Changes to a minibinder against a tetratricopeptide repeat protein

The binder covers two mostly helical patches on a tetratricopeptide repeat protein. One, near the target's N-terminus, mixes small and hydrophobic residues with arginines. The other, toward the C-terminus, presents two phenylalanines and a leucine bordered by charged side chains.

Target sequence: MTDKNPDFSPMRVRARGFVSQGRIEDALGLYGDILKVAPDDAATYADRGTTFAMIKKTDLALNDLNRAIELGYTDPSAYCTLATIYLEGGAYQKSLDYFDRALKLNPDQPFVYFNRARAYETLGDIKASIADLERCLTYDPDDALSAKIKERVAQLRTRL

Starting binder, 84 residues: MTKEEKRKEFVKKIKRILKKLKDGSNKPSREDFKEVLAALQEYVDDEDFFDDLFNQDFTPEEKKLLLRLVNRIINYYAILRDLE

A model of the two together, with the target as the first chain:
Amino acid sequence: MTDKNPDFSPMRVRARGFVSQGRIEDALGLYGDILKVAPDDAATYADRGTTFAMIKKTDLALNDLNRAIELGYTDPSAYCTLATIYLEGGAYQKSLDYFDRALKLNPDQPFVYFNRARAYETLGDIKASIADLERCLTYDPDDALSAKIKERVAQLRTRL
Amino acid sequence: MTKEEKRKEFVKKIKRILKKLKDGSNKPSREDFKEVLAALQEYVDDEDFFDDLFNQDFTPEEKKLLLRLVNRIINYYAILRDLE
């Protein structure tokens, strides 16, 4: 038998609103409130882990993101956040492995391709970086984003 | 406008944008993202607004799409910042 958790979507959306305003402590407070009553809510661990990653609290982010995965969280965002943490920490192969896992869960993820292109660029694999940026474009960013990505591809091509 | 009327206008806008995502025929524009983000920020301190929004106006599938939309919006602005 399992207990069903209430739907915490309203609180998680509110927390994302706080994050968008830079009100990180308010967002963390909401996540904490959820976890007091539902300590196995995987989506909340994933959201809090991503928020910790944004403010460079890397150990707290890893703890929360791994906890979310342990609890069965399958949204690609957790894997993409883990991959970017490992990229910034210099663990490049581990970073690429997590990006691959995010894309296996859902390949329609322009943010994942964008960040894997950063990883490939750091590793010096310019062709792979360009390929990922071009995949990001196929998911049809709006005019301003597309222009910036195309400019980045042109810059990378000068390095071939 | 009353608070309820404002909420219902927001719900209509959100549902139009979610239909774009679901159908794949049109993609949300930068202006769509700005409108959703602005509304979230305007009401972020109104806990009852969010509870009413989610409990009265969206199916479970729509709630899931809304969470994905919010993630897309945040990621879109993160990409723009990284490309500056």

The binder meets the first patch with helices 2 and 3, the loop between them and the early part of helix 4. The rest of helix 4 lies across the second. All structures and binding outcomes here are computational estimates, and none has been measured. Each candidate is made from the parent, the best design so far.

1. V44W and F54V change two hydrophobic binder residues. Loop residue V44 lies against target G17 and F18 and makes a backbone hydrogen bond to R14, while F54 in helix 3 covers target S9, P10 and V13. The variant is predicted to bind much less tightly than the parent. No reliable complex emerges, so crowding by tryptophan and lost aromatic packing both remain possible causes.

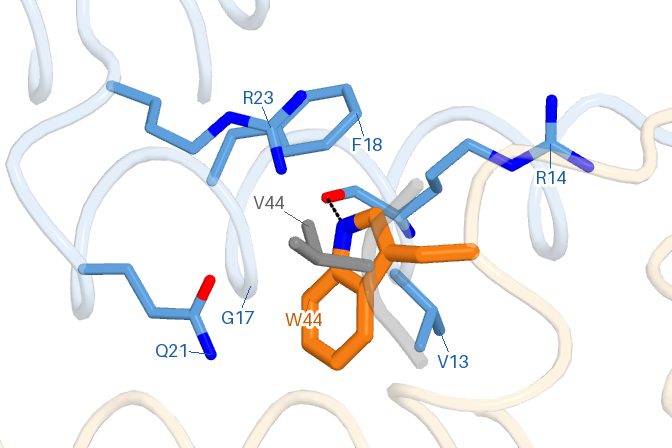
V44W near target R14, G17 and F18, with the old side chain gray, the new one orange and target residues blue. In every panel, a dashed line is a polar contact in that particular model; the text counts only contacts that most of the models share.

2. S25R changes a binder loop and R68K changes helix 4. Neither original residue keeps up contact with the target. The variant shows better predicted binding and becomes the parent. The new side chains form no lasting contacts either, so the interface does not explain the gain.

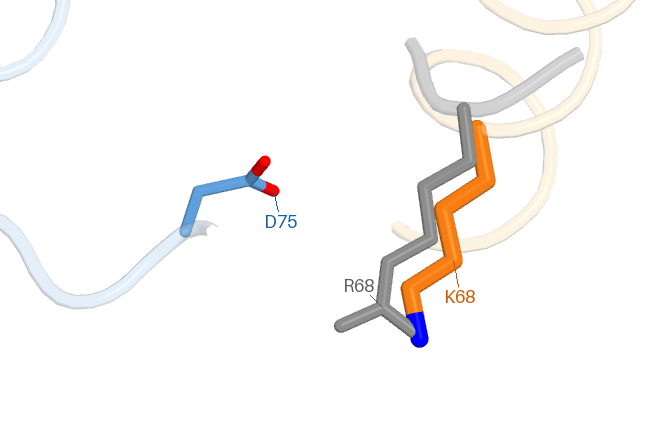
R68K with target D75.

3. V44A shortens the binder loop residue resting on target R14, G17 and F18. Computed binding is improved, and the change is carried forward. Alanine keeps the backbone hydrogen bond to R14 and still touches G17 and F18. A methyl group seems sufficient here, and may let the loop settle more easily against the target helix.

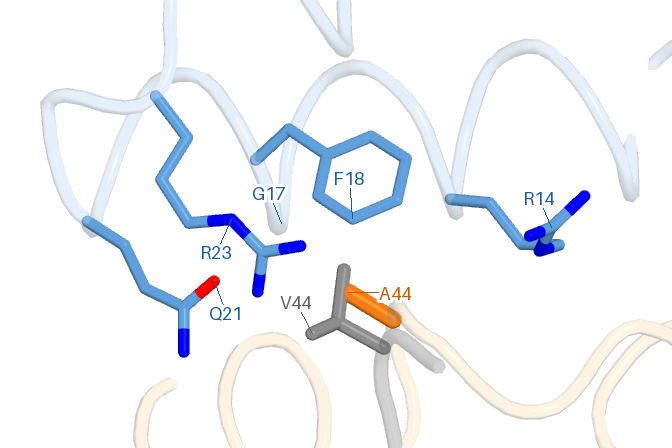
V44A beside target R14, G17 and F18.

4. L67E puts an acid in helix 4, where leucine touches target S9. This form is expected to grip the target less tightly, and is dropped. Glutamate hydrogen-bonds to S9 and pairs with target R12, but also approaches target D47. Repulsion and the cost of partly burying a charge may outweigh the new bonds.

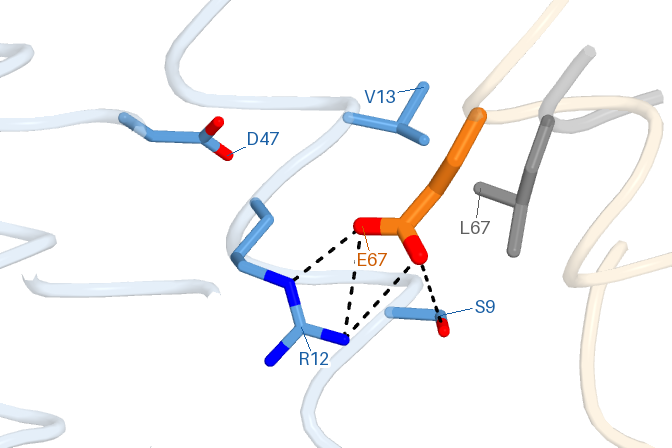
L67E among target S9, R12 and D47.

5. F50L and L83N alter opposite ends of the interface. F50 in helix 3 covers target P10, V13 and R14, and L83 in helix 4 meets target F114 and K148. The modelled complex is much weaker than the parent's. The binder cannot be placed with confidence, so reduced nonpolar coverage is only a plausible explanation.

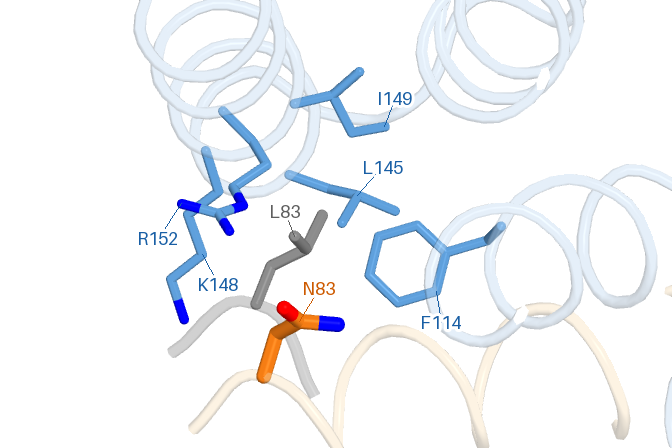
L83N near target F114, L145 and K148.

6. N71E and N75V replace two asparagines in helix 4. The first hydrogen-bonds to target R16, and the second rests on target F111. The variant shows poorer predicted binding and is set aside. Glutamate forms a salt bridge with R16 and valine still touches F111, so the contacts give no clear reason for the loss.

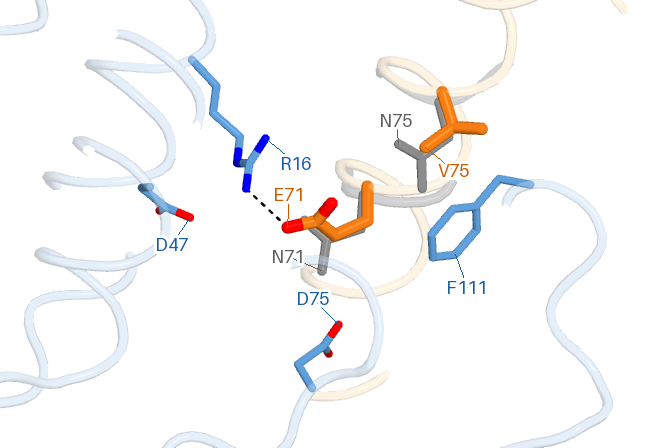
N71E and N75V with target R16, D47, D75 and F111.

7. D82Y replaces an acid near the end of helix 4 that touches target F114 and forms a salt bridge with R118. Predicted binding is roughly preserved, and the parent stays. Tyrosine lies against both target residues, so ring packing perhaps makes up for the missing charge pair.

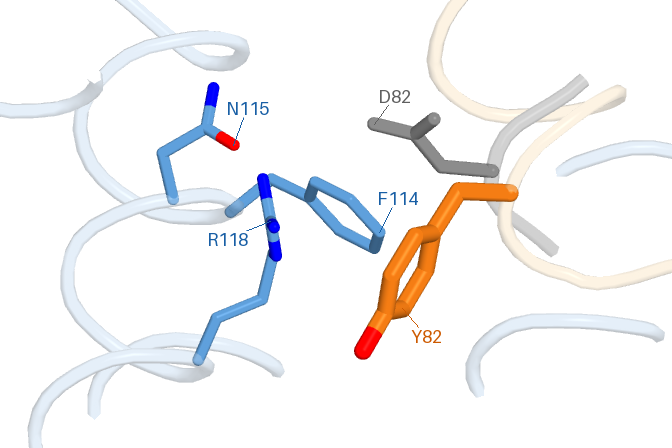
D82Y beside target F114 and R118.

8. N71Y puts a ring in place of the binder amide bonded to target R16. This form is predicted to grip far less tightly. Tyrosine leans on target R16 and S77 and hydrogen-bonds to target D47, but the bond to R16 is gone. This polar site appears to suit a compact hydrogen-bonding side chain.

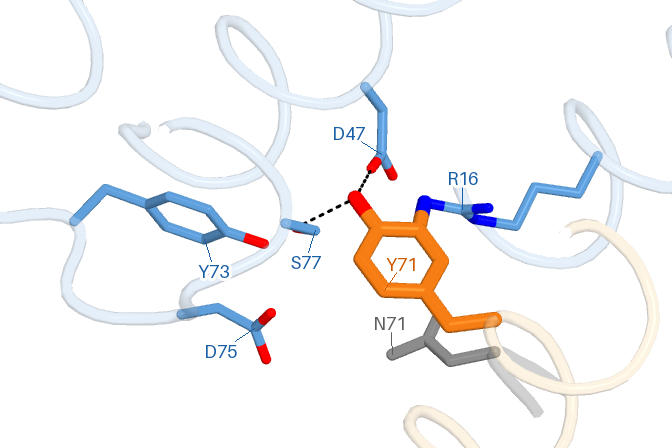
N71Y among target R16, D47 and S77.

9. F50L, now alone, removes the binder ring covering target P10, V13 and R14. The computed complex is much weaker than the parent's. Leucine reaches only R14, which suggests that the broad ring is valuable for covering proline and valine. This change could by itself account for much of the loss in candidate 5.

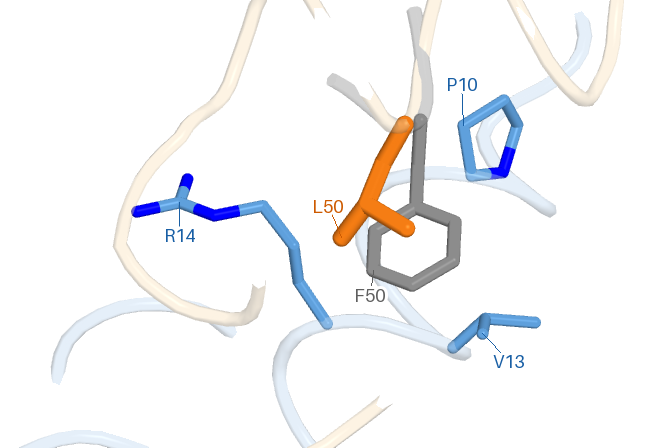
F50L with target P10, V13 and R14.

10. D45E and E47K change the loop before helix 3, where D45 pairs with target R23 and E47 touches target R14. The variant shows poorer modelled binding and is dropped. E45 keeps the salt bridge and lies against target F18, while K47 still touches R14. Lysine may be unwelcome beside this arginine-rich patch, though its effect is not isolated.

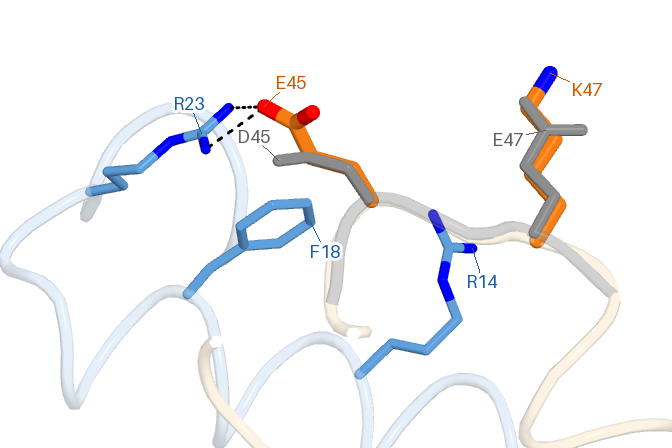
D45E and E47K near target R14, F18 and R23.

11. N71R and Y76N both lie in helix 4. N71 bonds to target R16, while Y76 hydrogen-bonds to target D142 and rests on L145. Predicted binding is severely impaired. Arginine pairs with target D75 and bonds to Y73, but brings positive charge close to R16, and the short N76 loses steady contact with the target. Either could be costly.

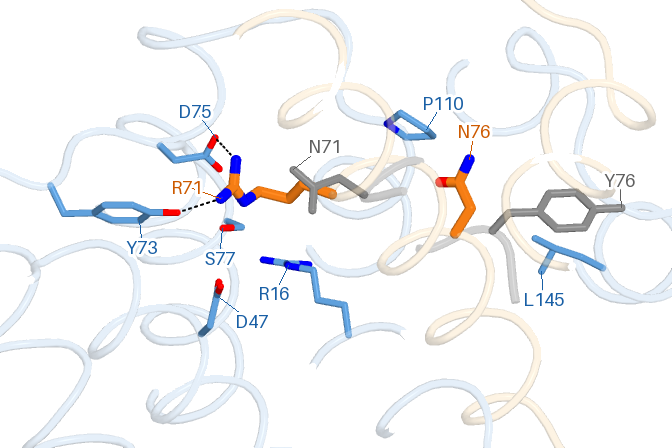
N71R and Y76N with target R16, Y73, D75 and L145.

12. R30M changes a helix 2 residue that grazes target D142 and A144, and V70T changes a helix 4 residue lying against target R16. This form is expected to grip much less tightly. Methionine rests on D142, and threonine meets target V13 and hydrogen-bonds to R16. Binder Q41, A44 and F50 all give up interactions, hinting at an unfavorable shift across the first patch.

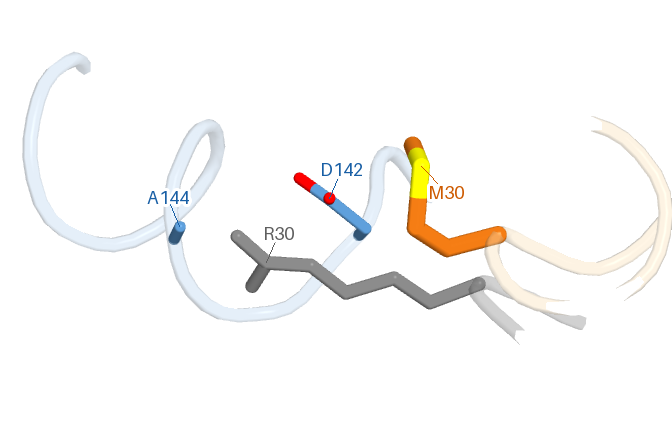
R30M near target D142 and A144.

13. K27Q changes a loop lysine touching target P141, and L67F enlarges the helix 4 leucine on target S9. The variant is predicted to bind far less tightly than the parent. Glutamine makes no lasting contact, and phenylalanine meets target V13 instead of S9. Binder Q41 also loses its bond to the backbone of target S20, so the pair may disturb how the binder sits.

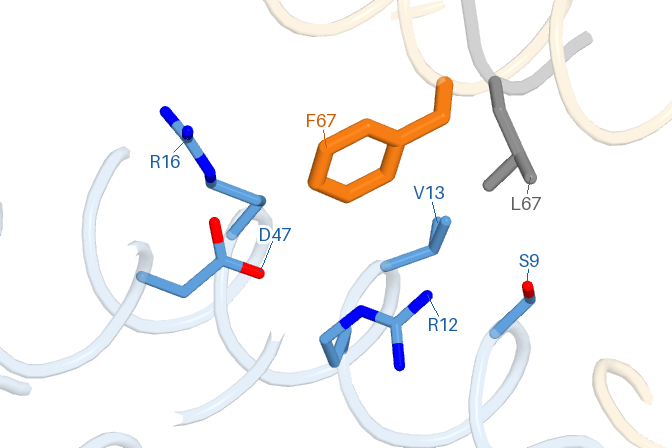
L67F near target S9, R12 and V13.

14. F50D and D51Y change neighbors in helix 3. F50 covers target P10, V13 and R14, while D51 only brushes P10. The variant shows poorer computed binding and is dropped. D50 falls out of contact, but Y51 lies on target P10, M11 and R14 and hydrogen-bonds to R14. The new ring may partly stand in for the old, although it misses V13.

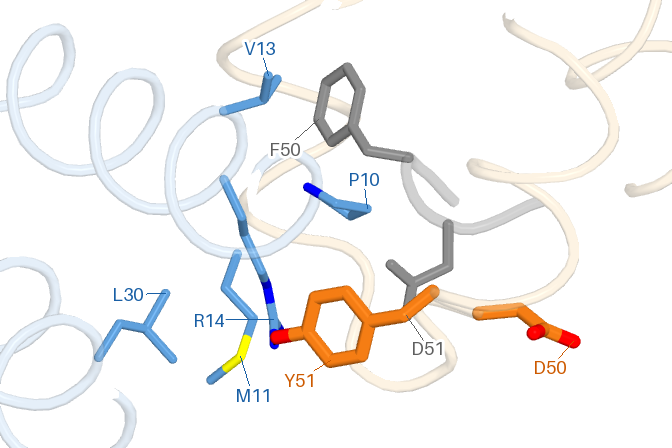
D51Y and F50D with target P10, M11, V13 and R14.

15. L40M changes a helix 2 residue that skims target V13 and G17, and I74F changes a helix 4 residue with no persistent contact in the parent. Predicted binding is improved, and both changes are kept. Methionine settles against target V13, R16 and G17, while phenylalanine covers R16, V19 and S20. Fuller packing along this target helix probably helps, but the two contributions cannot be separated.

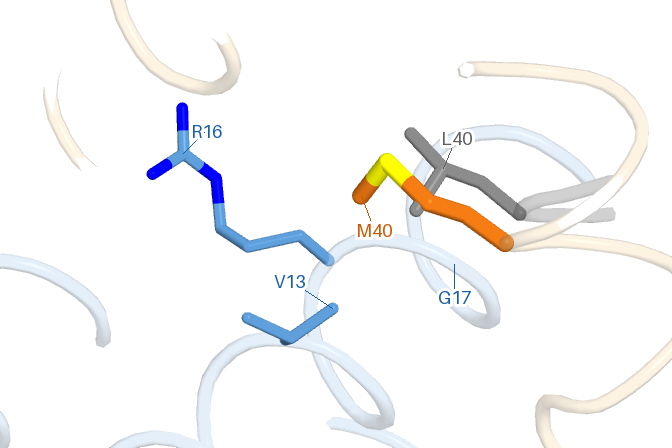
L40M beside target V13, R16 and G17.

16. M40Y replaces the binder methionine lying across target V13, R16 and G17. This form is modelled to grip far less tightly. Tyrosine retains only V13, and nearby binder residues Q41, A44 and D45 lose packing. A rigid ring probably fits poorly where a flexible chain can follow the surface.

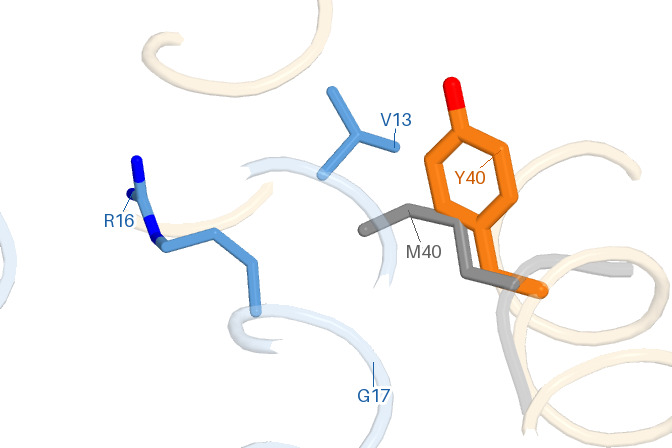
M40Y beside target V13, R16 and G17.

17. F50K and N71E introduce charges where the parent covers target P10 and V13 and hydrogen-bonds to target R16, respectively. The predicted complex is weaker than the parent's. Lysine only grazes target R14, although binder Y43 now meets P10 and V13, perhaps softening the loss. Glutamate bonds to target S77 instead of R16 and sits near target D75, where repulsion may add a cost.

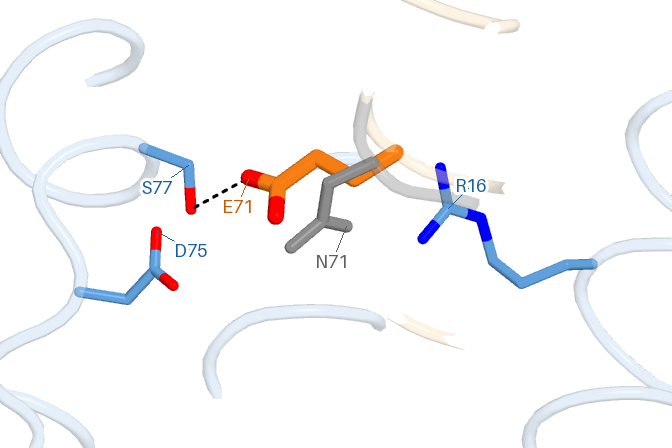
N71E among target R16, D75 and S77.

18. N75Q and D82Y change helix 4, where N75 rests on target F111 and D82 on target F114 and R118. The variant shows much poorer predicted binding. Both positions keep their packing and add hydrogen bonds, to target Q109 and R118 respectively, while binder K27 and V70 lose packing elsewhere. Candidate 7 casts suspicion on N75Q, but its parent was different, so the cause remains uncertain.

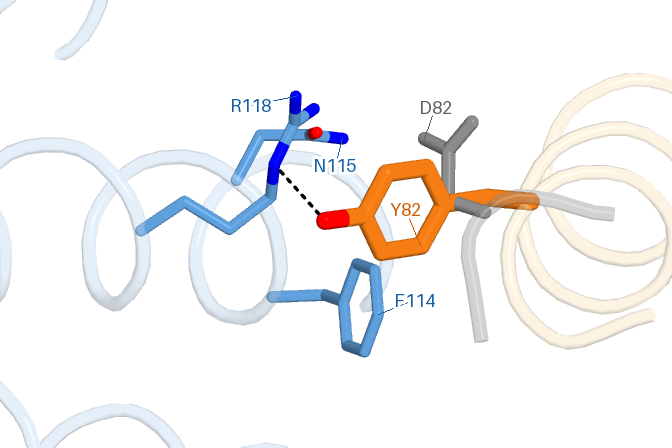
D82Y with target F114, N115 and R118.

The best design is candidate 15, which carries S25R, L40M, V44A, R68K and I74F. It is predicted to bind far better than the starting binder, and its interface is modelled with confidence.

Final sequence: MTKEEKRKEFVKKIKRILKKLKDGRNKPSREDFKEVLAAMQEYADDEDFFDDLFNQDFTPEEKKLLLKLVNRIFNYYAILRDLE

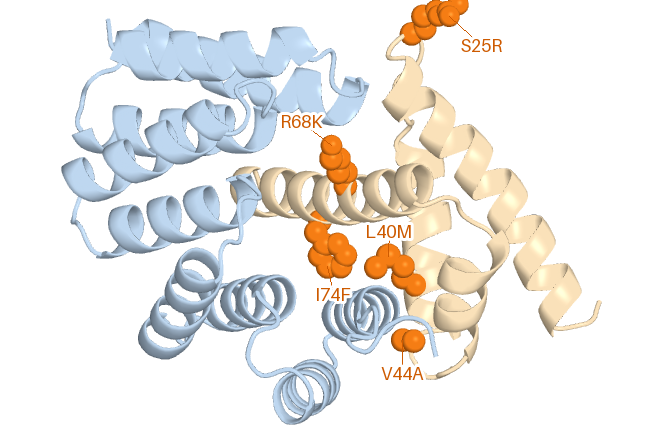
The final complex, with the target pale blue, the binder pale orange and side chains that differ from the start as orange spheres.

On the first patch, the predictions favor close nonpolar packing along the target helix from S9 to Q21. Single changes support phenylalanine over leucine at binder position 50, flexible methionine over tyrosine at 40, alanine over valine at 44, and compact asparagine over tyrosine at 71, where it bonds to target R16. Binder F54, L67, V70 and F74 extend the packing, though they were changed only alongside other positions. At the edge, binder Q41 hydrogen-bonds to target S20 and Q21, and the acidic D45 pairs with target R23.

On the second patch, the favored design lays binder Y76 and the aliphatic I79, L80 and L83 across target F111, F114, L145 and K148, with Y76 also bonding to target D142. It keeps asparagine at binder position 75, while 82 tolerates tyrosine as a lone change. The predictions argue against removing the ring at 50, putting bulky rings at 40 or 71, and placing charges near like charges on the target. They also suggest that an added hydrogen bond or salt bridge is no assurance of a gain, especially when existing packing is lost.